User: The target is a DUF2093 domain-containing protein from Hyphomicrobiales.

Target sequence: MNRFESPRSSEAVLRYLDGDYEIVKHGSFVSCAVTGAPIPLDELKYWSVARQEPYASGLISFERELEMNPELRSRKKA

Starting antibody Fv, numbered sequentially along each chain: VH: QVQLQQPGAELVKPGASVKLSCKASGYFFLSQYINWVKQRPGQGLEWIGNIYILDGETNYNERFKSKATLTVDTSSSTAYMQLSSLTSDDSAVYYCARSYEGGKAFDYWGQGTLVTVSA VL: EIVMTQAAPSVPVTPGESVSISCRSSKSLLDSFGQNQLYWFLQRPGQSPQLLIYRASNRHSGVPDRFSGSGSGTAFTLRISRVEAEDVGVYYCLQFLEKPYTFGAGTKLELK

Modelled complex:
């Protein structure tokens, strides 16, 4: 597959589990739930099982927690 | 829901400077850009530049590099744009809008600040 | 710098009709993941722009399904089916592939 010119390079659909995920629909990437940025499946490291959300980075995952849990914001160092 | 709050209007004299604010309600992600966009009355949209909140990295449209200075204050969840040496050509509405690198662009906009440069 | 062209400055429409608005770029907007970095916005009279379509074909949250985007590379279309009075305004396309980010000149949708 030519990754630069594939008009059907498609978004996968995953079911997220603790420590792993299942492929519901095959594809080459998922979209970060916060940023919308594509995450190649072989680079996907961060997700929320409860929210069924993948994240582009550990920082984005952490900030999503701060967004969804306001009480955690006051514990953040300067 | 994220909202970007901007003052409605600024009246300034030629030659002066003005500092426009863009304050986020809700959680102000460090991993985002705040973009600034100019719209002259009855005209289209022009990208001025942006600032990455985490490290303060700025990117400017060359047309505005000598006019605009972008800063951010994370403790107050506020991004700023200073416009210097104001002339009548600077009279416009100025919007802030967020974006993510490689992701969604301009999914939330402030309501805009009308800057009027008048003697 | 990528030039964005919206050839029609205005489009008259009768409520209930469908319309298409075109946008072209001077350079392909496909990124390395095969995603088109093309965005559509509506600016209603007296309001700030609002995002309608991201990456050519994806509706932003809360946008009615009568709005759809299509196209790839250098040619893109926004389609509005069953136009309503609240759809009046100026439609802008934006390329978000490379800095400086650039908008089309806008296409004004007017009821007749």
């Amino acid at each position: 597959m030519n990754r630069f010119e594939s008009p059907r390079s498609s978004e996968a659909v995953l079911r997220y589990l603790d420590g792993d995920y299942e492929i519901v629909k095959h594809g080459s990437f998922v979209s970060c739930a916060v940023t919308g940025a594509p995450i190649p499946l072989d680079e996907l490291k961060y997700w929320s099982v409860a929210r069924q959300e993948p994240y582009a980075s550990g920082l984005i995952s952490f900030e999503r927690e701060l967004e969804m849990n306001p009480e955690l914001r006051s514990r953040k160092k300067a | 829901q994220v909202q970007l709050q901007q003052p409605g209007a600024e009246l300034v004299k030629p030659g002066a400077s003005v500092k426009l604010s863009c304050k986020a309600s809700g959680y102000f992600f460090l991993s985002q850009y705040i973009n600034w966009v100019k719209q002259r009355p009855g005209q289209g949209l022009e990208w001025i530049g942006n600032i990455y909140i985490l490290d303060g990295e700025t990117n400017y449209n060359e047309r505005f590099k000598s006019k605009a200075t972008l800063t951010v204050d994370t403790s107050s969840s506020t991004a700023y744009m200073q416009l210097s040496s104001l002339t009548s050509d600077d009279s416009a509405v100025y919007y802030c809008a967020r974006s993510y690198e490689g992701g969604k662009a301009f999914d939330y906009w402030g309501q805009g600040t009308l800057v009027t440069v008048s003697a | 710098e990528i030039v964005m062209t919206q050839a029609a400055p205005s489009v008259p429409v009768t409520p209930g009709e469908s319309v298409s608005i075109s946008c072209r770029s001077s350079k392909s907007l496909l990124d390395s993941f095969g995603q088109n970095q093309l965005y559509w916005f509506l600016q209603r009279p007296g309001q700030s722009p609002q995002l309608l379509i991201y990456r050519a074909s994806n509706r932003h949250s809360g946008v009615p399904d009568r709005f759809s985007g299509s196209g790839s590379g250098t040619a893109f279309t926004l389609r509005i089916s069953r136009v309503e009075a609240e759809d009046v305004g100026v439609y802008y396309c934006l390329q978000f592939l490379e800095k400086p980010y650039t908008f089309g000149a806008g296409t004004k949708l007017e009821l007749k």

Reply: All structures here are computed, and so is every judgment that binding rises, falls or holds; nothing is measured.

User: Is predicted binding stronger or weaker with heavy F29S, I34M and L54G?

Reply: Weaker, so the starting design remains the reference. In CDR-H1, heavy F29 packs against target V34, E63, R64 and E67, whereas serine offers only a hydrogen bond to E63. Heavy S31 also loses its bonds to E63. Positions 34 and 54 have little or no contact, so the missing ring is the likeliest cause.

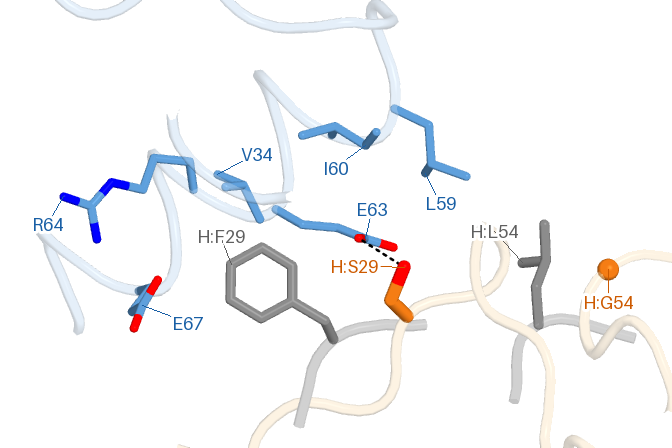
Heavy F29S and L54G near target V34, L59 and E63, with old side chains gray, new ones orange and the target blue. The close-ups each come from a single predicted structure, whose polar contacts are dashed; the description keeps to bonds found in a majority of the models.

User: Is heavy K104F predicted to be the better binder?

Reply: Yes, and it becomes the reference. This CDR-H3 residue keeps its backbone hydrogen bond to target T35 and adds packing on T35 and G36. A flat ring probably covers the exposed backbone around that glycine better than a flexible lysine does.

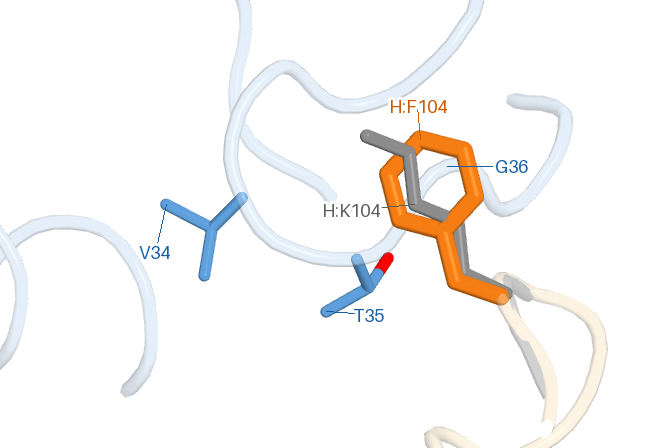
Heavy K104F beside target V34, T35 and G36.

User: Are heavy Y27F, F29L and S31P expected to increase affinity?

Reply: No, a decrease is expected. Heavy Y27 hydrogen-bonds to target E63 and lies along its helix, but phenylalanine keeps only the E67 contact. Heavy L29 merely grazes the target, and P31, lacking both a hydroxyl and a backbone NH, loses serine's bonds to E63. Any of the three could contribute.

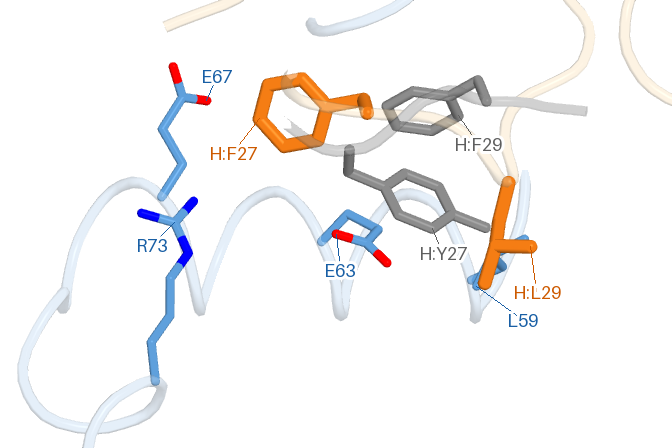
Heavy Y27F and F29L near target E63 and E67, with the old binder overlaid on the new pose.

User: Would predicted binding suffer with heavy Y27L, Y100D and G103K?

Reply: Yes, badly. The mutant cannot be placed reliably, so its contacts are unknown. It gives up two rings, heavy Y27 on the target helix and heavy Y100 on target V34 and T35, and adds two charges to CDR-H3.

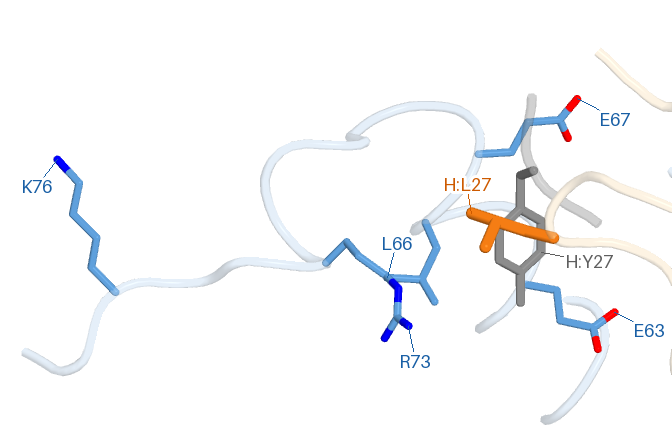
Heavy Y27L near target E63, L66, E67 and R73.

User: Is heavy S31A a predicted improvement or regression?

Reply: Neither; it is on par, and the reference stays. Alanine loses the side-chain hydrogen bond to target E63 but keeps the backbone one, and packs on L59 as well as I60. The hydroxyl appears dispensable.

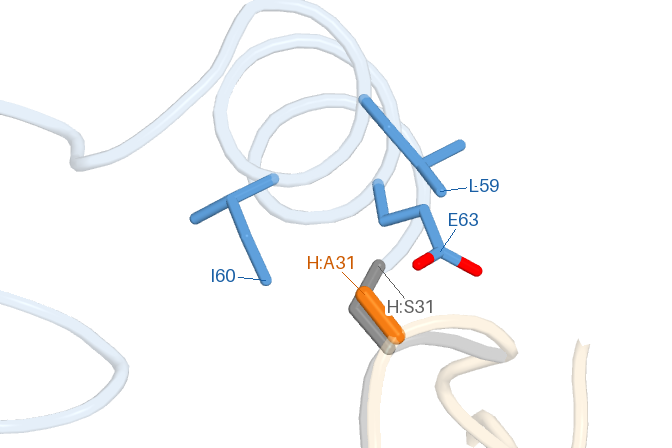
Heavy S31A beside target L59, I60 and E63.

User: Predicted verdict on heavy S31L?

Reply: Detrimental. Leucine also reaches target L59 and I60, but both bonds to E63 disappear, and heavy L54 loses contact with L59. The bulk probably pushes the backbone out of bonding position.

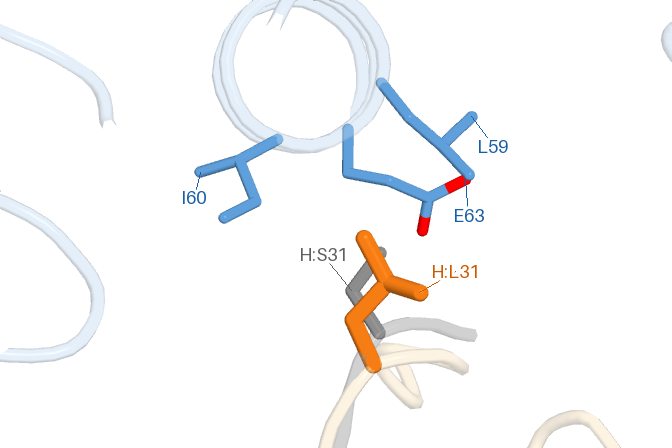
Heavy S31L beside target L59, I60 and E63.

User: Stronger or weaker predicted binding for heavy L54Y, G103S and F104Y?

Reply: Much weaker. In the reference, heavy L54 in CDR-H2 rests on target L59, while heavy G103 and F104 lie by T35 and G36. All three grow, and no dependable pose emerges to show which matters.

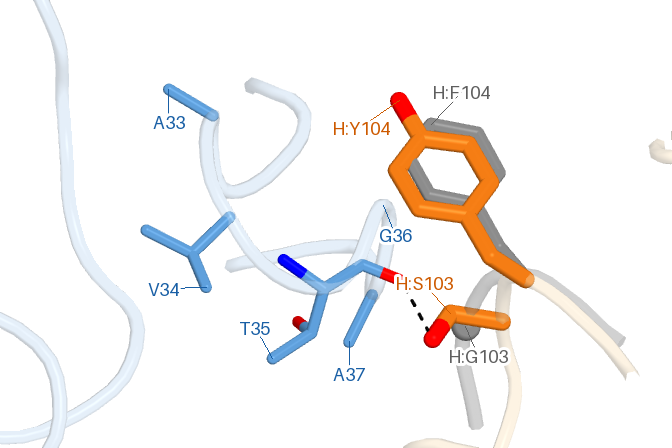
Heavy F104Y and G103S near target V34, T35 and G36.

User: Does heavy Y100F with G103S give a better predicted binder?

Reply: No, a far worse one. Heavy F100 keeps target V34 and T35 and adds I60, while heavy S103 packs on G36 and A37. Farther away, heavy F29, L30 and L54 each lose a contact with the target helix. The local contacts don't explain so large a drop.

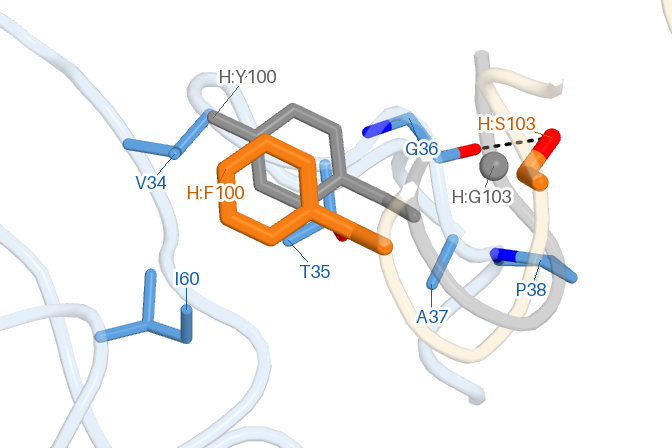
Heavy Y100F and G103S near target V34, T35, G36 and I60.

User: Should we expect higher affinity from heavy G103R?

Reply: No, lower affinity is expected. Glycine only brushes target T35 through A37, and arginine packs on G36 without forming a hydrogen bond. A long, charged side chain may be hard to accommodate so near the target backbone.

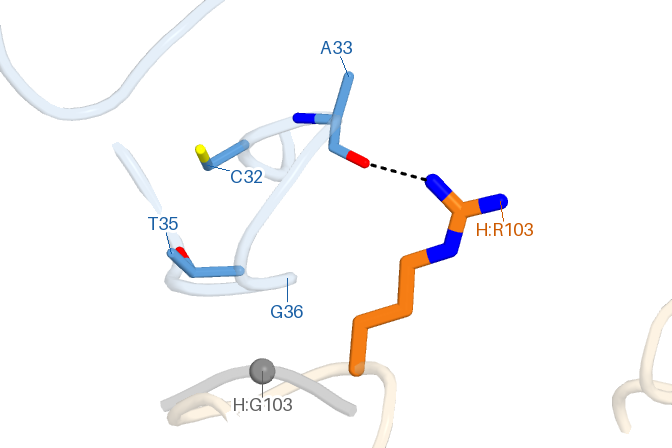
Heavy G103R near target T35 and G36, with the old binder overlaid on the new pose.

User: Would heavy Y100E and G102L hurt modelled binding?

Reply: Yes, severely. Glutamate keeps target T35 but loses V34, and leucine skims G36 through P38 just as glycine does. A charge plausibly suits the valine poorly, though replacing glycine could also strain CDR-H3.

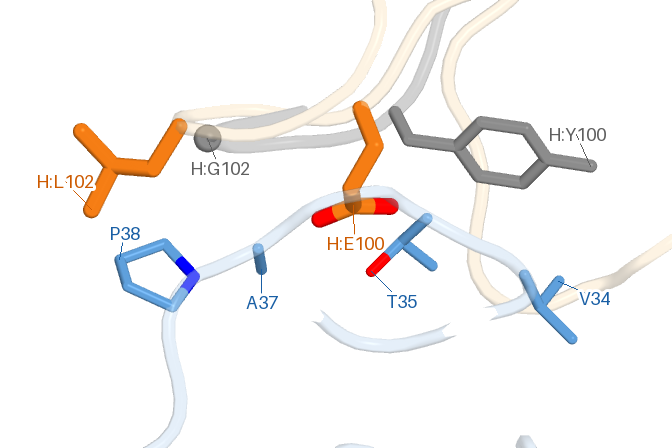
Heavy Y100E and G102L near target V34, T35, A37 and P38.

User: Heavy F104W with light R55T: predicted improvement or regression?

Reply: A regression. Tryptophan keeps the backbone bond to target T35 and extends its packing to V34. However, light R55 in CDR-L2 hydrogen-bonds to the backbone of target G36, and threonine makes no lasting contact. Heavy L54 also leaves target L59. The two mutations' effects can't be separated.

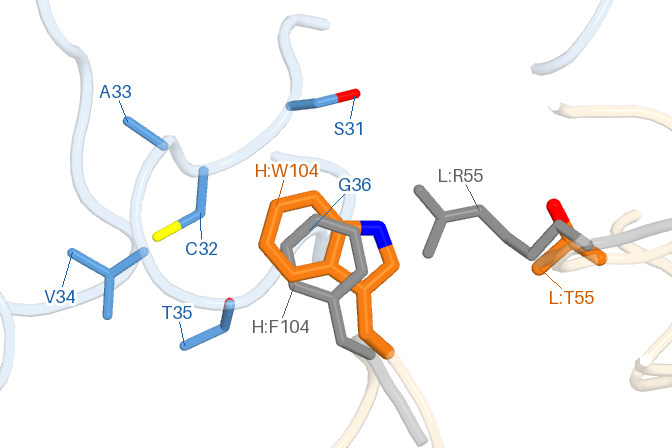
Heavy F104W and light R55T near target V34, T35 and G36.

User: What is the computed verdict on heavy F29K, L54W and G103Y?

Reply: Strongly detrimental, with no trustworthy pose. Losing the heavy F29 ring from the target helix may matter, as may crowding from large rings at heavy 54 and 103.

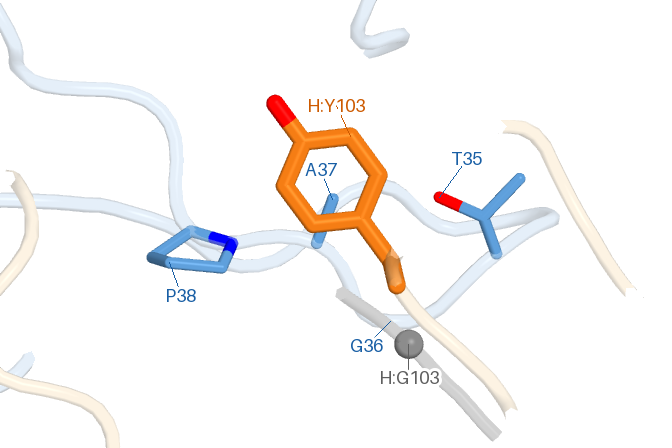
Heavy G103Y near target T35, G36, A37 and P38.

User: With just heavy G103S and F104Y, is predicted binding stronger or weaker?

Reply: Far weaker. Serine hydrogen-bonds to the backbone of target T35, and tyrosine keeps its own backbone bond there but stops packing on G36. Heavy Y27, F29 and L30 each shed a helix contact. A change in CDR-H3 may thus unsettle CDR-H1, though neither mutation is isolated.

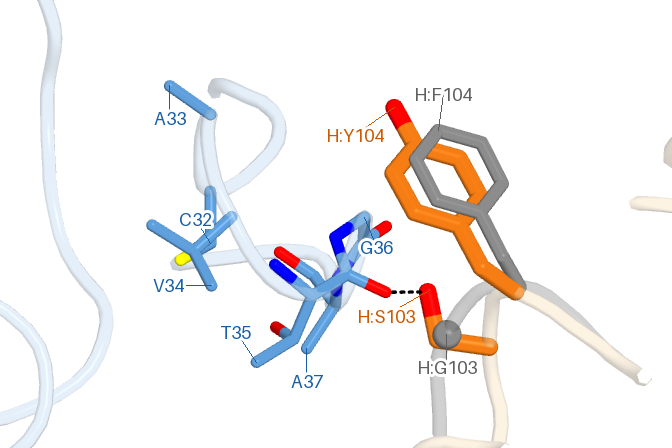
Heavy F104Y and G103S beside target T35, G36 and A37.

User: Is the mutant with heavy F29Y, heavy Y100F and light Q35R predicted to bind better?

Reply: Yes, and all three carry into the new reference. Heavy Y29 keeps phenylalanine's packing and adds a hydrogen bond to target E67, while heavy F100 still covers V34 and T35. In CDR-L1, light R35 keeps glutamine's contact with target F29, adds P38 and hydrogen-bonds to the G36 backbone. The new bonds plausibly help, but the credit can't be divided.

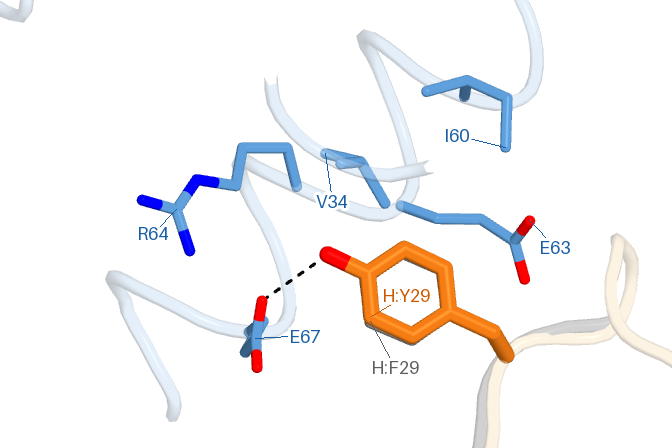
Heavy F29Y beside target V34, E63, R64 and E67.

User: Is an affinity gain expected from heavy G103V?

Reply: No, a large loss is expected. Valine packs on target G36, but light R55 loses its bond to that residue and heavy L54 loses target L59. A side chain that branches so near the backbone probably fits this spot poorly.

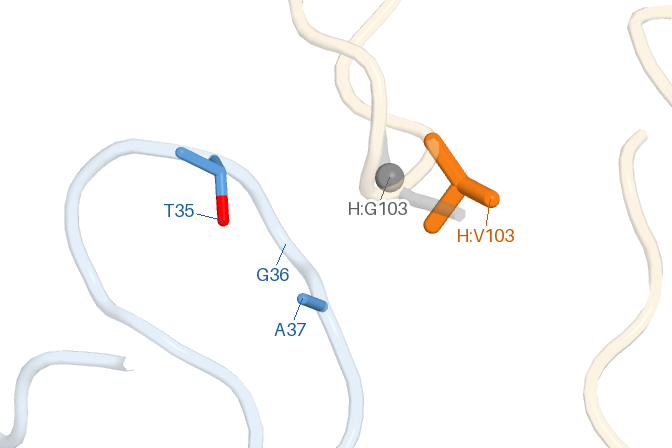
Heavy G103V beside target T35, G36 and A37.

User: If heavy Y29R is made, does predicted binding suffer?

Reply: Yes. Despite the nearby target glutamates, arginine only grazes E63, giving up the ring's packing and its bond to E67. Heavy F28 moves onto target V34 and E63, while heavy Y27 and L30 lose their bonds to E63. The ring seems to hold CDR-H1 in place in a way that charge cannot.

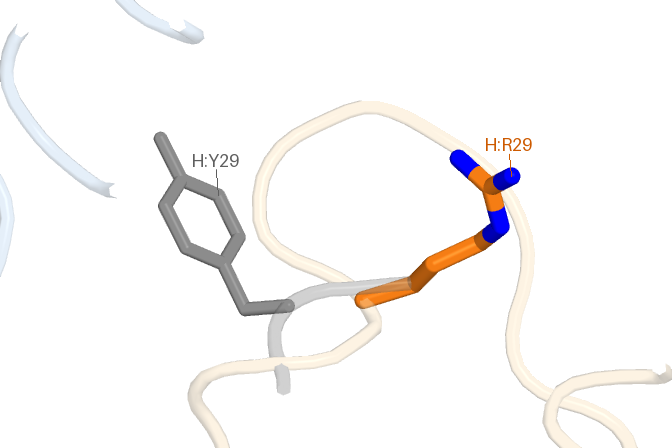
Heavy Y29R with the old binder overlaid on the new pose and no target residue near enough to draw.

User: Do heavy G103S and light Q37Y improve on the reference or regress, as modelled?

Reply: They improve on it, and this mutant becomes the reference. Heavy S103 hydrogen-bonds to the backbones of target T35 and G36, although light R55 loses its G36 bond. Light 37 has no stable target contact before or after, so any effect is probably indirect. Since G103S also appears in much poorer mutants, its value likely depends on its surroundings, perhaps including light Y37.

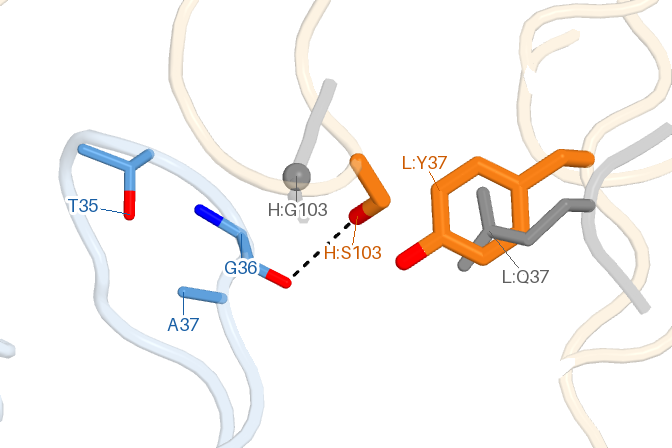
Heavy G103S and light Q37Y, with target T35, G36 and A37.

User: And the predicted verdict on heavy F104P?

Reply: Detrimental. Phenylalanine covers target V34, T35 and G36, whereas proline hardly meets V34 and T35. The backbone bond to T35 vanishes, consistent with proline's missing NH, and heavy S103 loses its bond to G36.

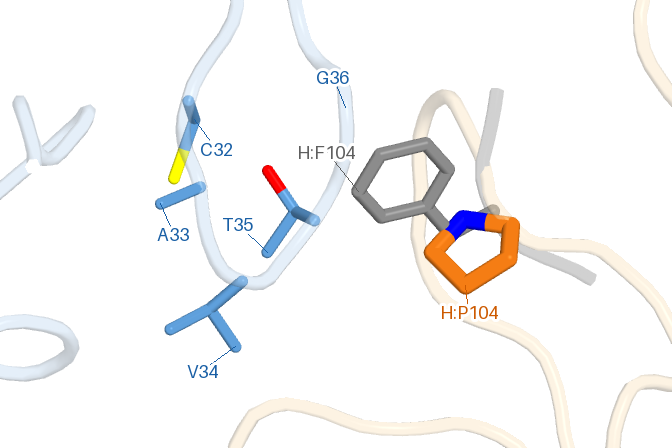
Heavy F104P beside target V34, T35 and G36.

User: Which design is best overall?

Reply: The one carrying heavy F29Y, Y100F, G103S and K104F with light Q35R and Q37Y. It is predicted to bind far better than the start, with a confidently modelled interface.

Final sequence: VH: QVQLQQPGAELVKPGASVKLSCKASGYFYLSQYINWVKQRPGQGLEWIGNIYILDGETNYNERFKSKATLTVDTSSSTAYMQLSSLTSDDSAVYYCARSFEGSFAFDYWGQGTLVTVSA VL: EIVMTQAAPSVPVTPGESVSISCRSSKSLLDSFGRNYLYWFLQRPGQSPQLLIYRASNRHSGVPDRFSGSGSGTAFTLRISRVEAEDVGVYYCLQFLEKPYTFGAGTKLELK

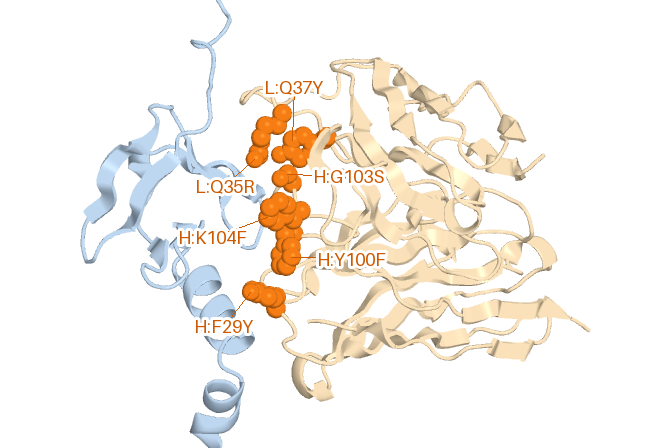
The final complex, with the target pale blue, the binder pale orange and side chains that differ from the start as orange spheres.

User: What does this target want from a binder?

Reply: The predictions favor holding two patches together. On the target helix around E63 and E67, they favor tyrosines at heavy 27 and 29, which both pack and hydrogen-bond. Heavy 31 does best small, as serine or alanine, preserving its backbone bond to E63, while heavy L54 rests on target L59.

On the target's loop and strand from V34 to P38, they favor phenylalanines at heavy 100 and 104, with hydrogen bonds to the exposed target backbone. Heavy 103 suits glycine, or serine in the final design's surroundings. Light F33 and R35 cover target F29 and P38, and the arginine also bonds to target S31 and G36.

Single mutations argue against arginine at heavy 29, leucine at heavy 31, arginine or valine at heavy 103, and proline at heavy 104. Acidic residues at heavy 100 and tyrosine at heavy 104 also look unfavorable, though they appear only alongside other mutations.